User: The target is a CBS domain-containing protein from the Terrabacteria group: MDARDVMTREPVTLGPGATLGEAATLMRQEDCGSIPIVEDGRLVGIVTDRDIVIRAVAAGKDPRSTPVSDVMSADPVCIEPGTSLDEAQELMAERQVRRLPVVEDGKLVGILVIGQVARREPDEEQTGETLKEISQPKSGRGSHARG

The starting design is a 94-residue minibinder: KKKKKEKKKDAARAFFGNLDREDLKAFIFLLARAVVEHIKEEEEDEDTEILEAIIEFLMEIFEKFSGNPDEPEYFRKAKKRLKEIKKKLDEKKK

In silico complex, binder last:
């Protein structure tokens, strides 16, 4: 099996001029820690939650006006559509990433997520539960007690 | 020494000072996830110092916003996550 067989074909992306605020919102919506940065269909970088911490938060940048291109990794690790799932899994573990952009002739054609290449582990369930608790906006039980 | 850590905290304070409340919620989740998921304590020494400074600053932020009636549960969850991350980092140093 190759990356093209299981990859997400229309991955969510941002342009290099998108702000850090837009990136953070998208990461929360997509439940991910990285967003491919694309210009004219070409992968020009990847912005990660870690990049934002190290390069923006610690540098005091303005998240409403700072473009992702200021903090992104401009030479991201990526794979080709013909990359085997075993190779992709090894690369994810080696580079400590859960998502790999799939690139063909410089064009972003998909994204490979760790759940698509790895056998299911109990730890994936734990990660999902944590995100559900943080992202749950609903608090119907608050209508009774004032707290 | 401490001057470099304090400069990182001042920089982080400036970053969060430009956030409205909606953006603050988004970035707190992002930061907690980044530390738990992508900071593996095997980072370079500079990255570790940056991370410690950011965690200390975020704990100070939660103190500043304590008592705000609009965000008590939201900050409680984020504070709990930051405490877990800090505990893990402290164990690494031992």
């Amino acid at each position: 099996m190759d990356a093209r067989d299981v990859m997400t074909r229309e991955p969510v992306t941002l342009g290099p001029g998108a702000t850090l605020g837009e990136a953070a919102t998208l990461m929360r919506q997509e439940d991910c820690g990285s967003i491919p940065i694309v210009e004219d269909g070409r992968l020009v970088g990847i912005v990660t939650d870690r990049d934002i911490v190290i390069r923006a938060v610690a540098a005091g940048k303005d998240p409403r006006s700072t473009p992702v291109s200021d903090v992104m990794s401009a030479d991201p690790v990526c794979i080709e559509p013909g990359t085997s799932l075993d190779e992709a899994q090894e690369l994810m573990a080696e580079r400590q990433v859960r998502r790999l952009p799939v690139v063909e002739d410089g064009k972003l054609v998909g994204i490979l997520v760790i759940g698509q290449v790895a056998r299911r582990e109990p730890d994936e369930e734990q990660t999902g539960e944590t995100l559900k608790e943080i992202s749950q906006p609903k608090s119907g039980r608050g209508s009774h007690a004032r707290g | 020494k401490k001057k470099k850590k304090e400069k990182k905290k001042d920089a982080a304070r400036a970053f969060f000072g430009n956030l409205d409340r909606e953006d603050l919620k988004a970035f707190i989740f992002l930061l907690a996830r980044a530390v738990v998921e992508h900071i593996k304590e095997e980072e370079e020494d500079e990255d570790t110092e940056i991370l410690e400074a950011i965690i200390e600053f975020l704990m100070e932020i939660f103190e500043k916003f304590s008592g705000n009636p609009d965000e008590p549960e939201y900050f409680r969850k984020a504070k709990k996550r930051l405490k877990e991350i800090k505990k893990k980092l402290d164990e690494k140093k031992k």

How does it sit on the target?

Model: Binder helix 1 lays A11, F15 and F16 over the target's A56 to P63 stretch. Helix 2 sets F27 and L30 against the target's A24 and I52, while its R33 and E37 form salt bridges with target D31 and R98. Helix 3 meets target R50, I54 and V57. All structures and effects here are computed rather than measured, with each outcome reflecting how a predicted interface is rated.

User: Is the effect of A11G+F15H+K25L on affinity positive, negative, or null?

Model: Strongly negative, by prediction. Binder A11 rests on target A58 and A59, F15 covers target A56, V57, G60 and P63, and K25 only grazes target R28. The variant has no reliable placement. Lost hydrophobic surface on helix 1 is a plausible cause, though the mutations aren't separated.

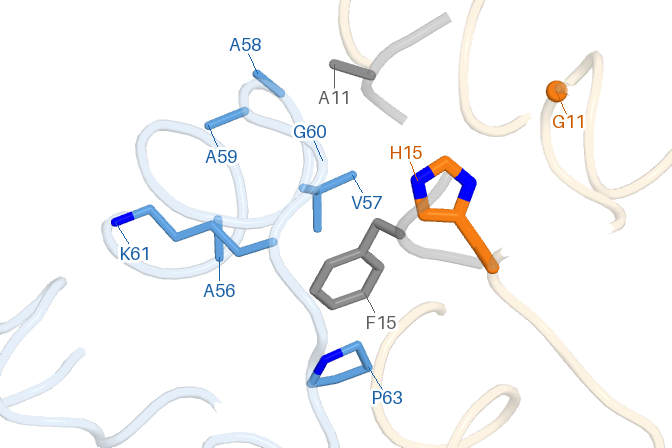
F15H and A11G are laid onto the earlier pose near target A56 to K61 and P63, with old side chains gray, new ones orange and target residues blue. Only one of the repeated predictions is pictured each time, with dashes for its possible hydrogen bonds; the discussion ignores those that don't recur across predictions.

User: Would the L19F variant bind less well than the running best, still the starting design?

Model: Yes, it is expected to bind far less well. The binder's loop residue L19 leans on target P63, and with phenylalanine the pose becomes uncertain. The ring may be too bulky for this turn.

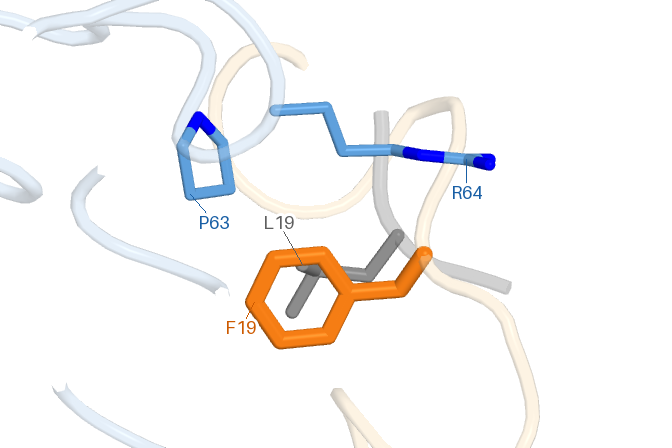
L19F is shown beside target P63 and R64.

User: Does F16Q+E37A+I39V make the association less stable?

Model: Yes, much less stable in the prediction. It replaces binder F16, which touches target V57, and E37, which pairs with target R98. Binder I39 has no consistent contact. No dependable pose emerges to show which change matters.

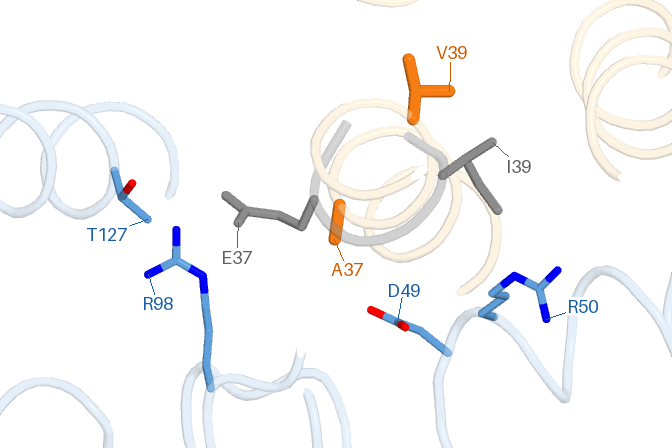
E37A and I39V are laid onto the earlier pose near target D49, R50, R98 and T127.

User: What is the effect of F15M+F29E+K40P on affinity?

Model: A large predicted loss. The binder gives up the F15 ring near target V57 and the F29 ring against target R28, and cannot be placed with confidence. Binder K40 lacks a regular partner, but proline could disrupt the end of helix 2.

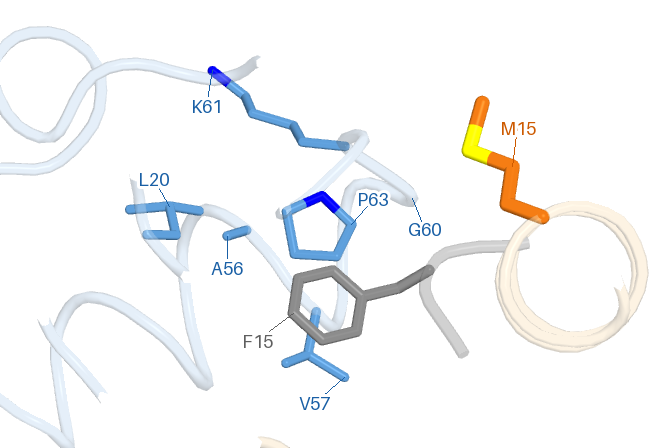
F15M is laid onto the earlier pose near target A56, V57 and P63.

User: Would L19V bind less well than the running best?

Model: No, it is predicted to bind far better, and becomes the running best. Valine still touches target P63. Binder N18 gains a hydrogen bond to target R64, and R33 gains one to the backbone of target C32, though binder F27 and I54 lose some packing. Given the phenylalanine result, a smaller side chain probably lets the loop settle more comfortably.

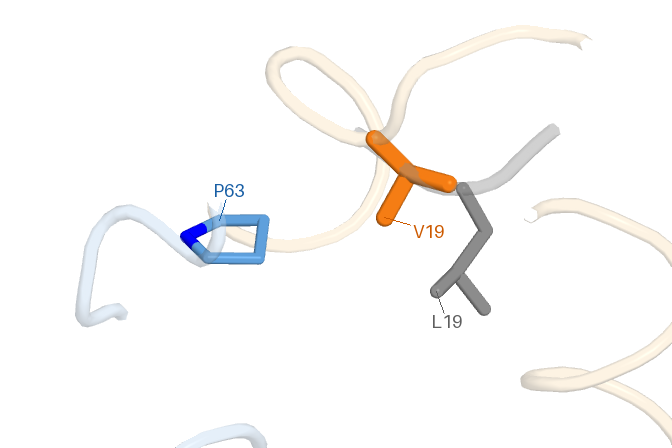
L19V appears beside target P63, with the old binder laid onto the new pose.

User: Does adding K25Y+F27H+I54F destabilize the association?

Model: Yes, severely, as modelled. Binder K25 sits near the similarly charged target R28, F27 lies on target L20, G21 and A24, and binder I54 touches target V53. The variant finds no convincing pose. Histidine may be too polar for its patch, or phenylalanine too large at 54.

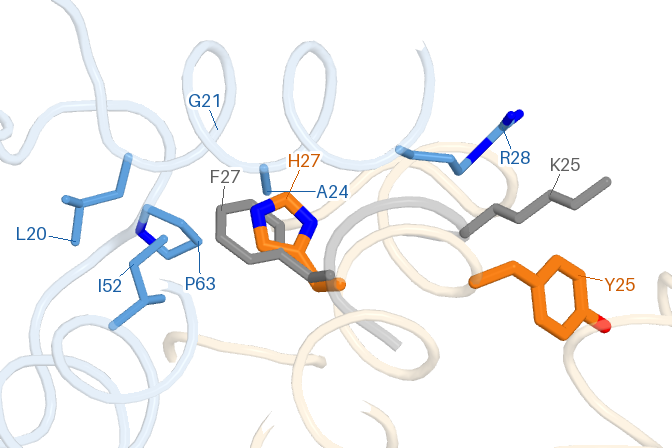
F27H and K25Y are shown with target L20, G21, A24 and R28.

User: Is E41G positive, negative, or null for affinity?

Model: Essentially null in the prediction, so it isn't kept. Binder E41 has no lasting contact, and glycine merely brushes target Q96. This loop side chain seems to contribute little.

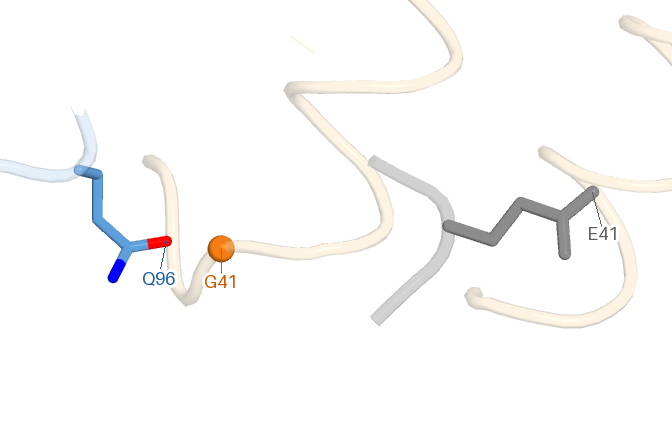
E41G appears near target Q96, with the old binder laid onto the new pose.

User: Would A26D bind less well than the running best?

Model: Yes, predicted binding is far weaker. Aspartate keeps alanine's contacts with target A24 and T25, adding a hydrogen bond to T25 and a salt bridge to target R28. However, the binder moves, and its A11 leaves target A58 and A59. The new bonds may come at the expense of the wider fit.

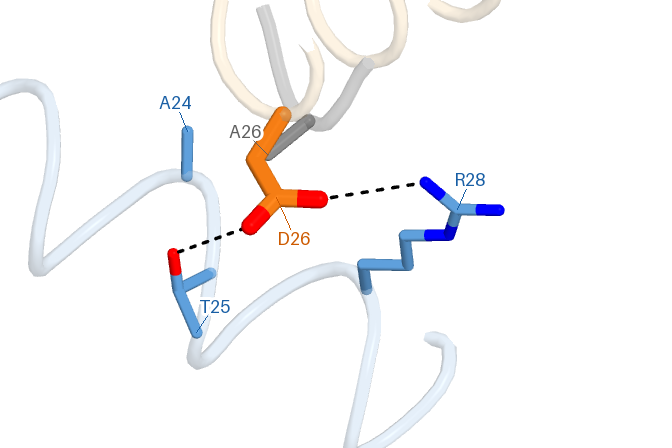
A26D is shown with target A24, T25 and R28.

User: Does I50Y make the association less stable?

Model: Yes, its computed stability falls sharply. Tyrosine touches target I54 as isoleucine does, but the pose changes and binder R33 loses a salt bridge with target D49. The larger ring may push the binder out of position.

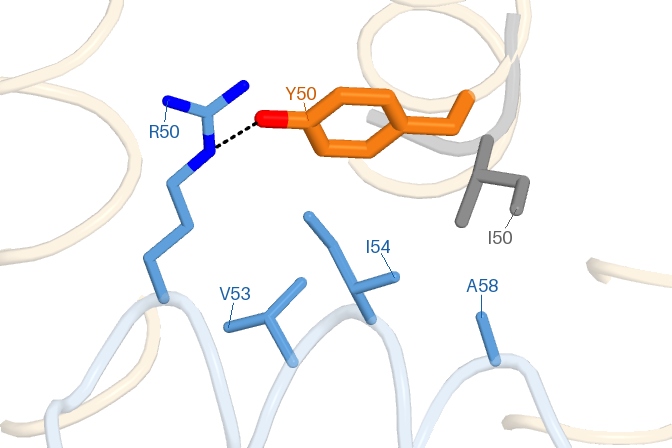
I50Y is shown with target R50, V53, I54 and A58.

User: Which way does L31V+E37R+E41G move affinity?

Model: Up, by prediction, and all three join L19V in the running best. Binder L31 lies against target V53 and V57, whereas valine hardly reaches V53. E37R trades a salt bridge with target R98 for a nearby like charge, and G41 has no stable contact. Those changes don't explain the gain. Better seating might, since binder D20, F27 and I54 pick up target R64, P63 and A58, respectively.

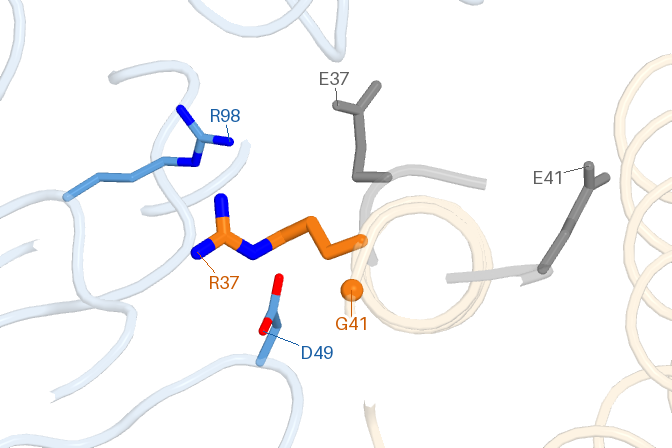
E37R and E41G appear with target D49 and R98, with the old binder laid onto the new pose.

User: Would A11N+N18K+A26D bind less well than this running best?

Model: No, it is expected to bind about as well, and isn't carried forward. Binder N11 adds a hydrogen bond to the backbone of target A58, K18 bonds to target R64 through its own backbone, and D26 again engages target T25 and R28. Either the accompanying mutations or the newer background may offset the earlier cost of A26D.

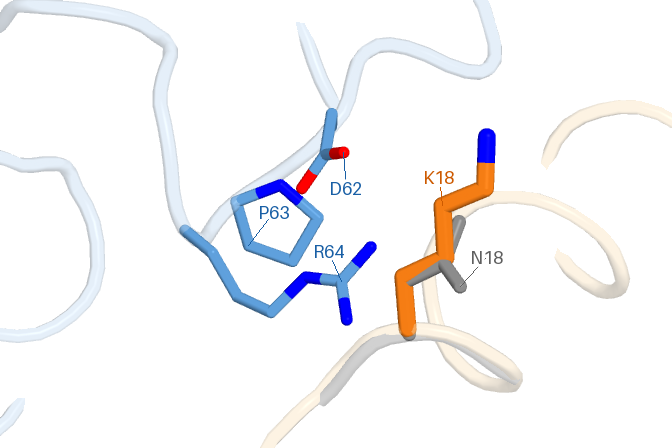
N18K appears with target D62, P63 and R64, with the old binder laid onto the new pose.

User: Is the association less stable with N18Y+A26L+H38Y?

Model: Yes, far less stable as modelled. Binder Y18 reaches target K61, L26 spreads onto target T25 and R28, and Y38 hydrogen-bonds to target D49 where histidine bonds to R50. Yet the binder shifts and its F16 leaves target V57, suggesting that the added bulk fits poorly.

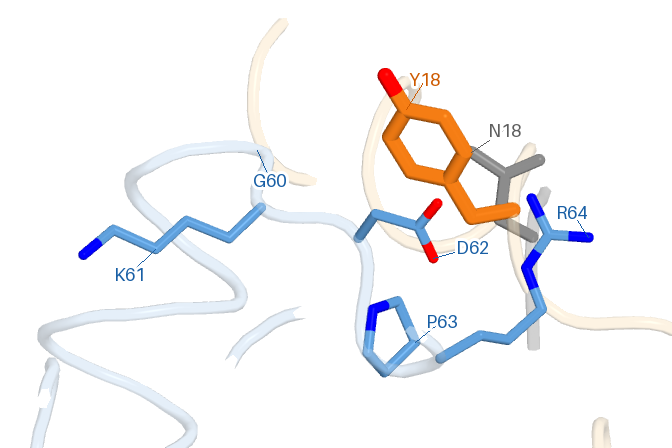
N18Y is shown with target G60 to R64.

User: Is the effect of L51H+I54Y+E73N positive, negative, or null?

Model: The predicted effect is strongly negative. Binder position 51 loses target V53. Y54 hydrogen-bonds to the backbone of target A58 but gives up target V57, as does binder F16. Position 73 stays out of contact. One hydrogen bond apparently cannot make up for the disturbed hydrophobic packing.

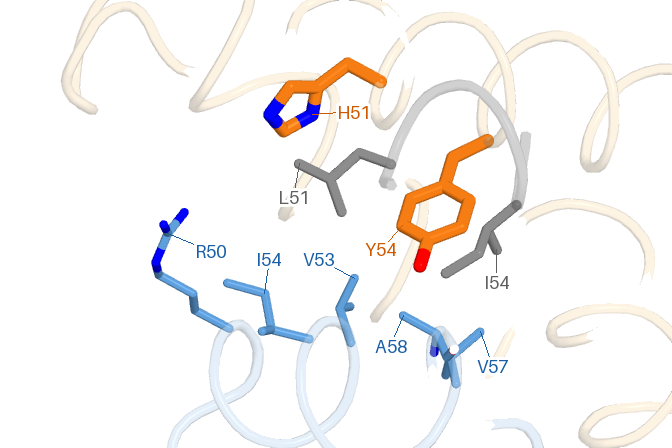
I54Y and L51H are shown with target V53, I54, V57 and A58.

User: Would V31T bind less well than the running best?

Model: Yes, less well, according to the prediction. Threonine meets target V53 more fully than valine does, and the pose moves. The two are similar in size, so the likely cost is a hydroxyl in nonpolar surroundings.

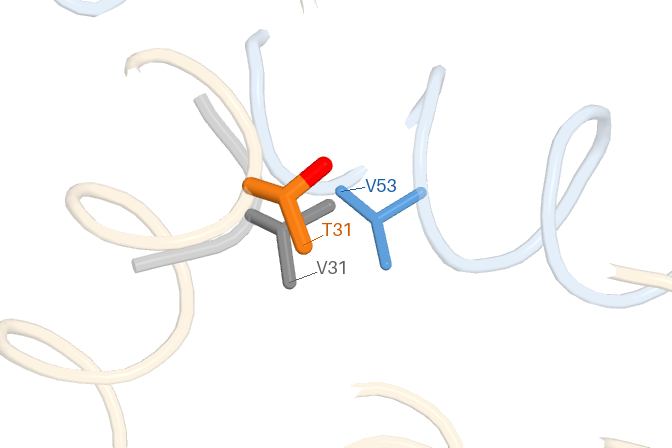
V31T is shown beside target V53.

User: Does A11E+R33I+I54E weaken the association?

Model: Yes, greatly, in the prediction. It removes binder R33, which forms a salt bridge with target D31 and hydrogen bonds to the D31 and C32 backbone. It also puts acids where binder A11 and I54 cover the target's nonpolar V57 to A59. Either could explain why no trustworthy pose remains.

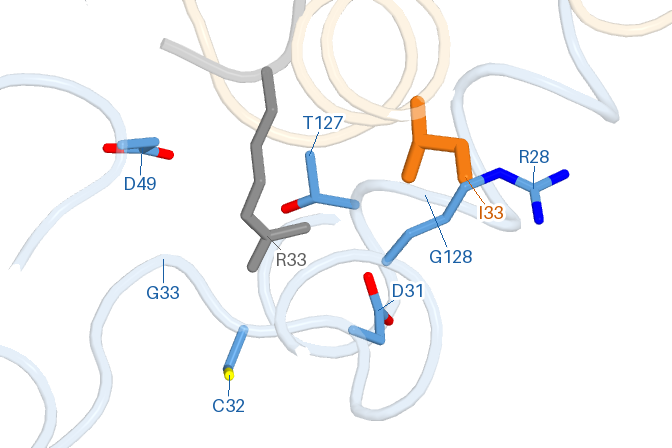
R33I is laid onto the earlier pose near target D31, C32 and D49.

User: What does F15M+A34Q+E84H do to affinity?

Model: It lowers predicted affinity steeply. Binder M15 keeps target V57 and P63 but swaps A56 for I52. Q34 hydrogen-bonds to target D49, which alanine simply rests against, and H84 skims target P137. The binder shifts, its K8, A11 and N18 all losing contacts, perhaps because glutamine needs more room or methionine replaces the ring poorly.

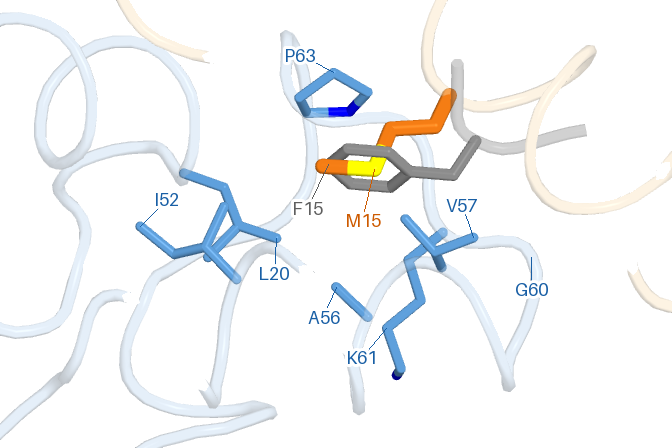
F15M is shown with target I52, A56, V57 and P63.

User: Which design is best overall?

Model: The one carrying L19V+L31V+E37R+E41G, which has a confidently modelled interface and is predicted to bind far better than the start: KKKKKEKKKDAARAFFGNVDREDLKAFIFLVARAVVRHIKGEEEDEDTEILEAIIEFLMEIFEKFSGNPDEPEYFRKAKKRLKEIKKKLDEKKK

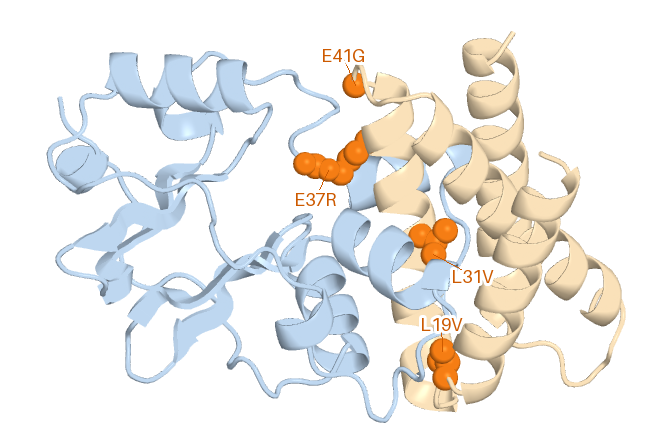
The whole final complex shows the target in pale blue and the binder in pale orange, with side chains that differ from the start as orange spheres.

User: What does this target want from a binder?

Model: The predictions favor hydrophobic coverage of two patches. Binder A11, F15, F16, I50, L51 and I54 cover target V53 to P63, while F27 and L30 cover the area around target A24. Polar contacts border them: binder R33 with target D31, H38 and D47 with target R50, and N18 with target R64. Most of these positions change only in combinations or not at all, so their individual importance is inferred.

Single mutations give firmer guidance. In the binder, the predictions favor valine over leucine or phenylalanine at 19, valine over threonine at 31, isoleucine over tyrosine at 50, and alanine over a lone change to aspartate at 26. The salt bridge to target R98 appears dispensable. They generally disfavor extra bulk in the interface, polar replacements for its large hydrophobic residues, and new hydrogen bonds or salt bridges that pull the rest of the binder out of place.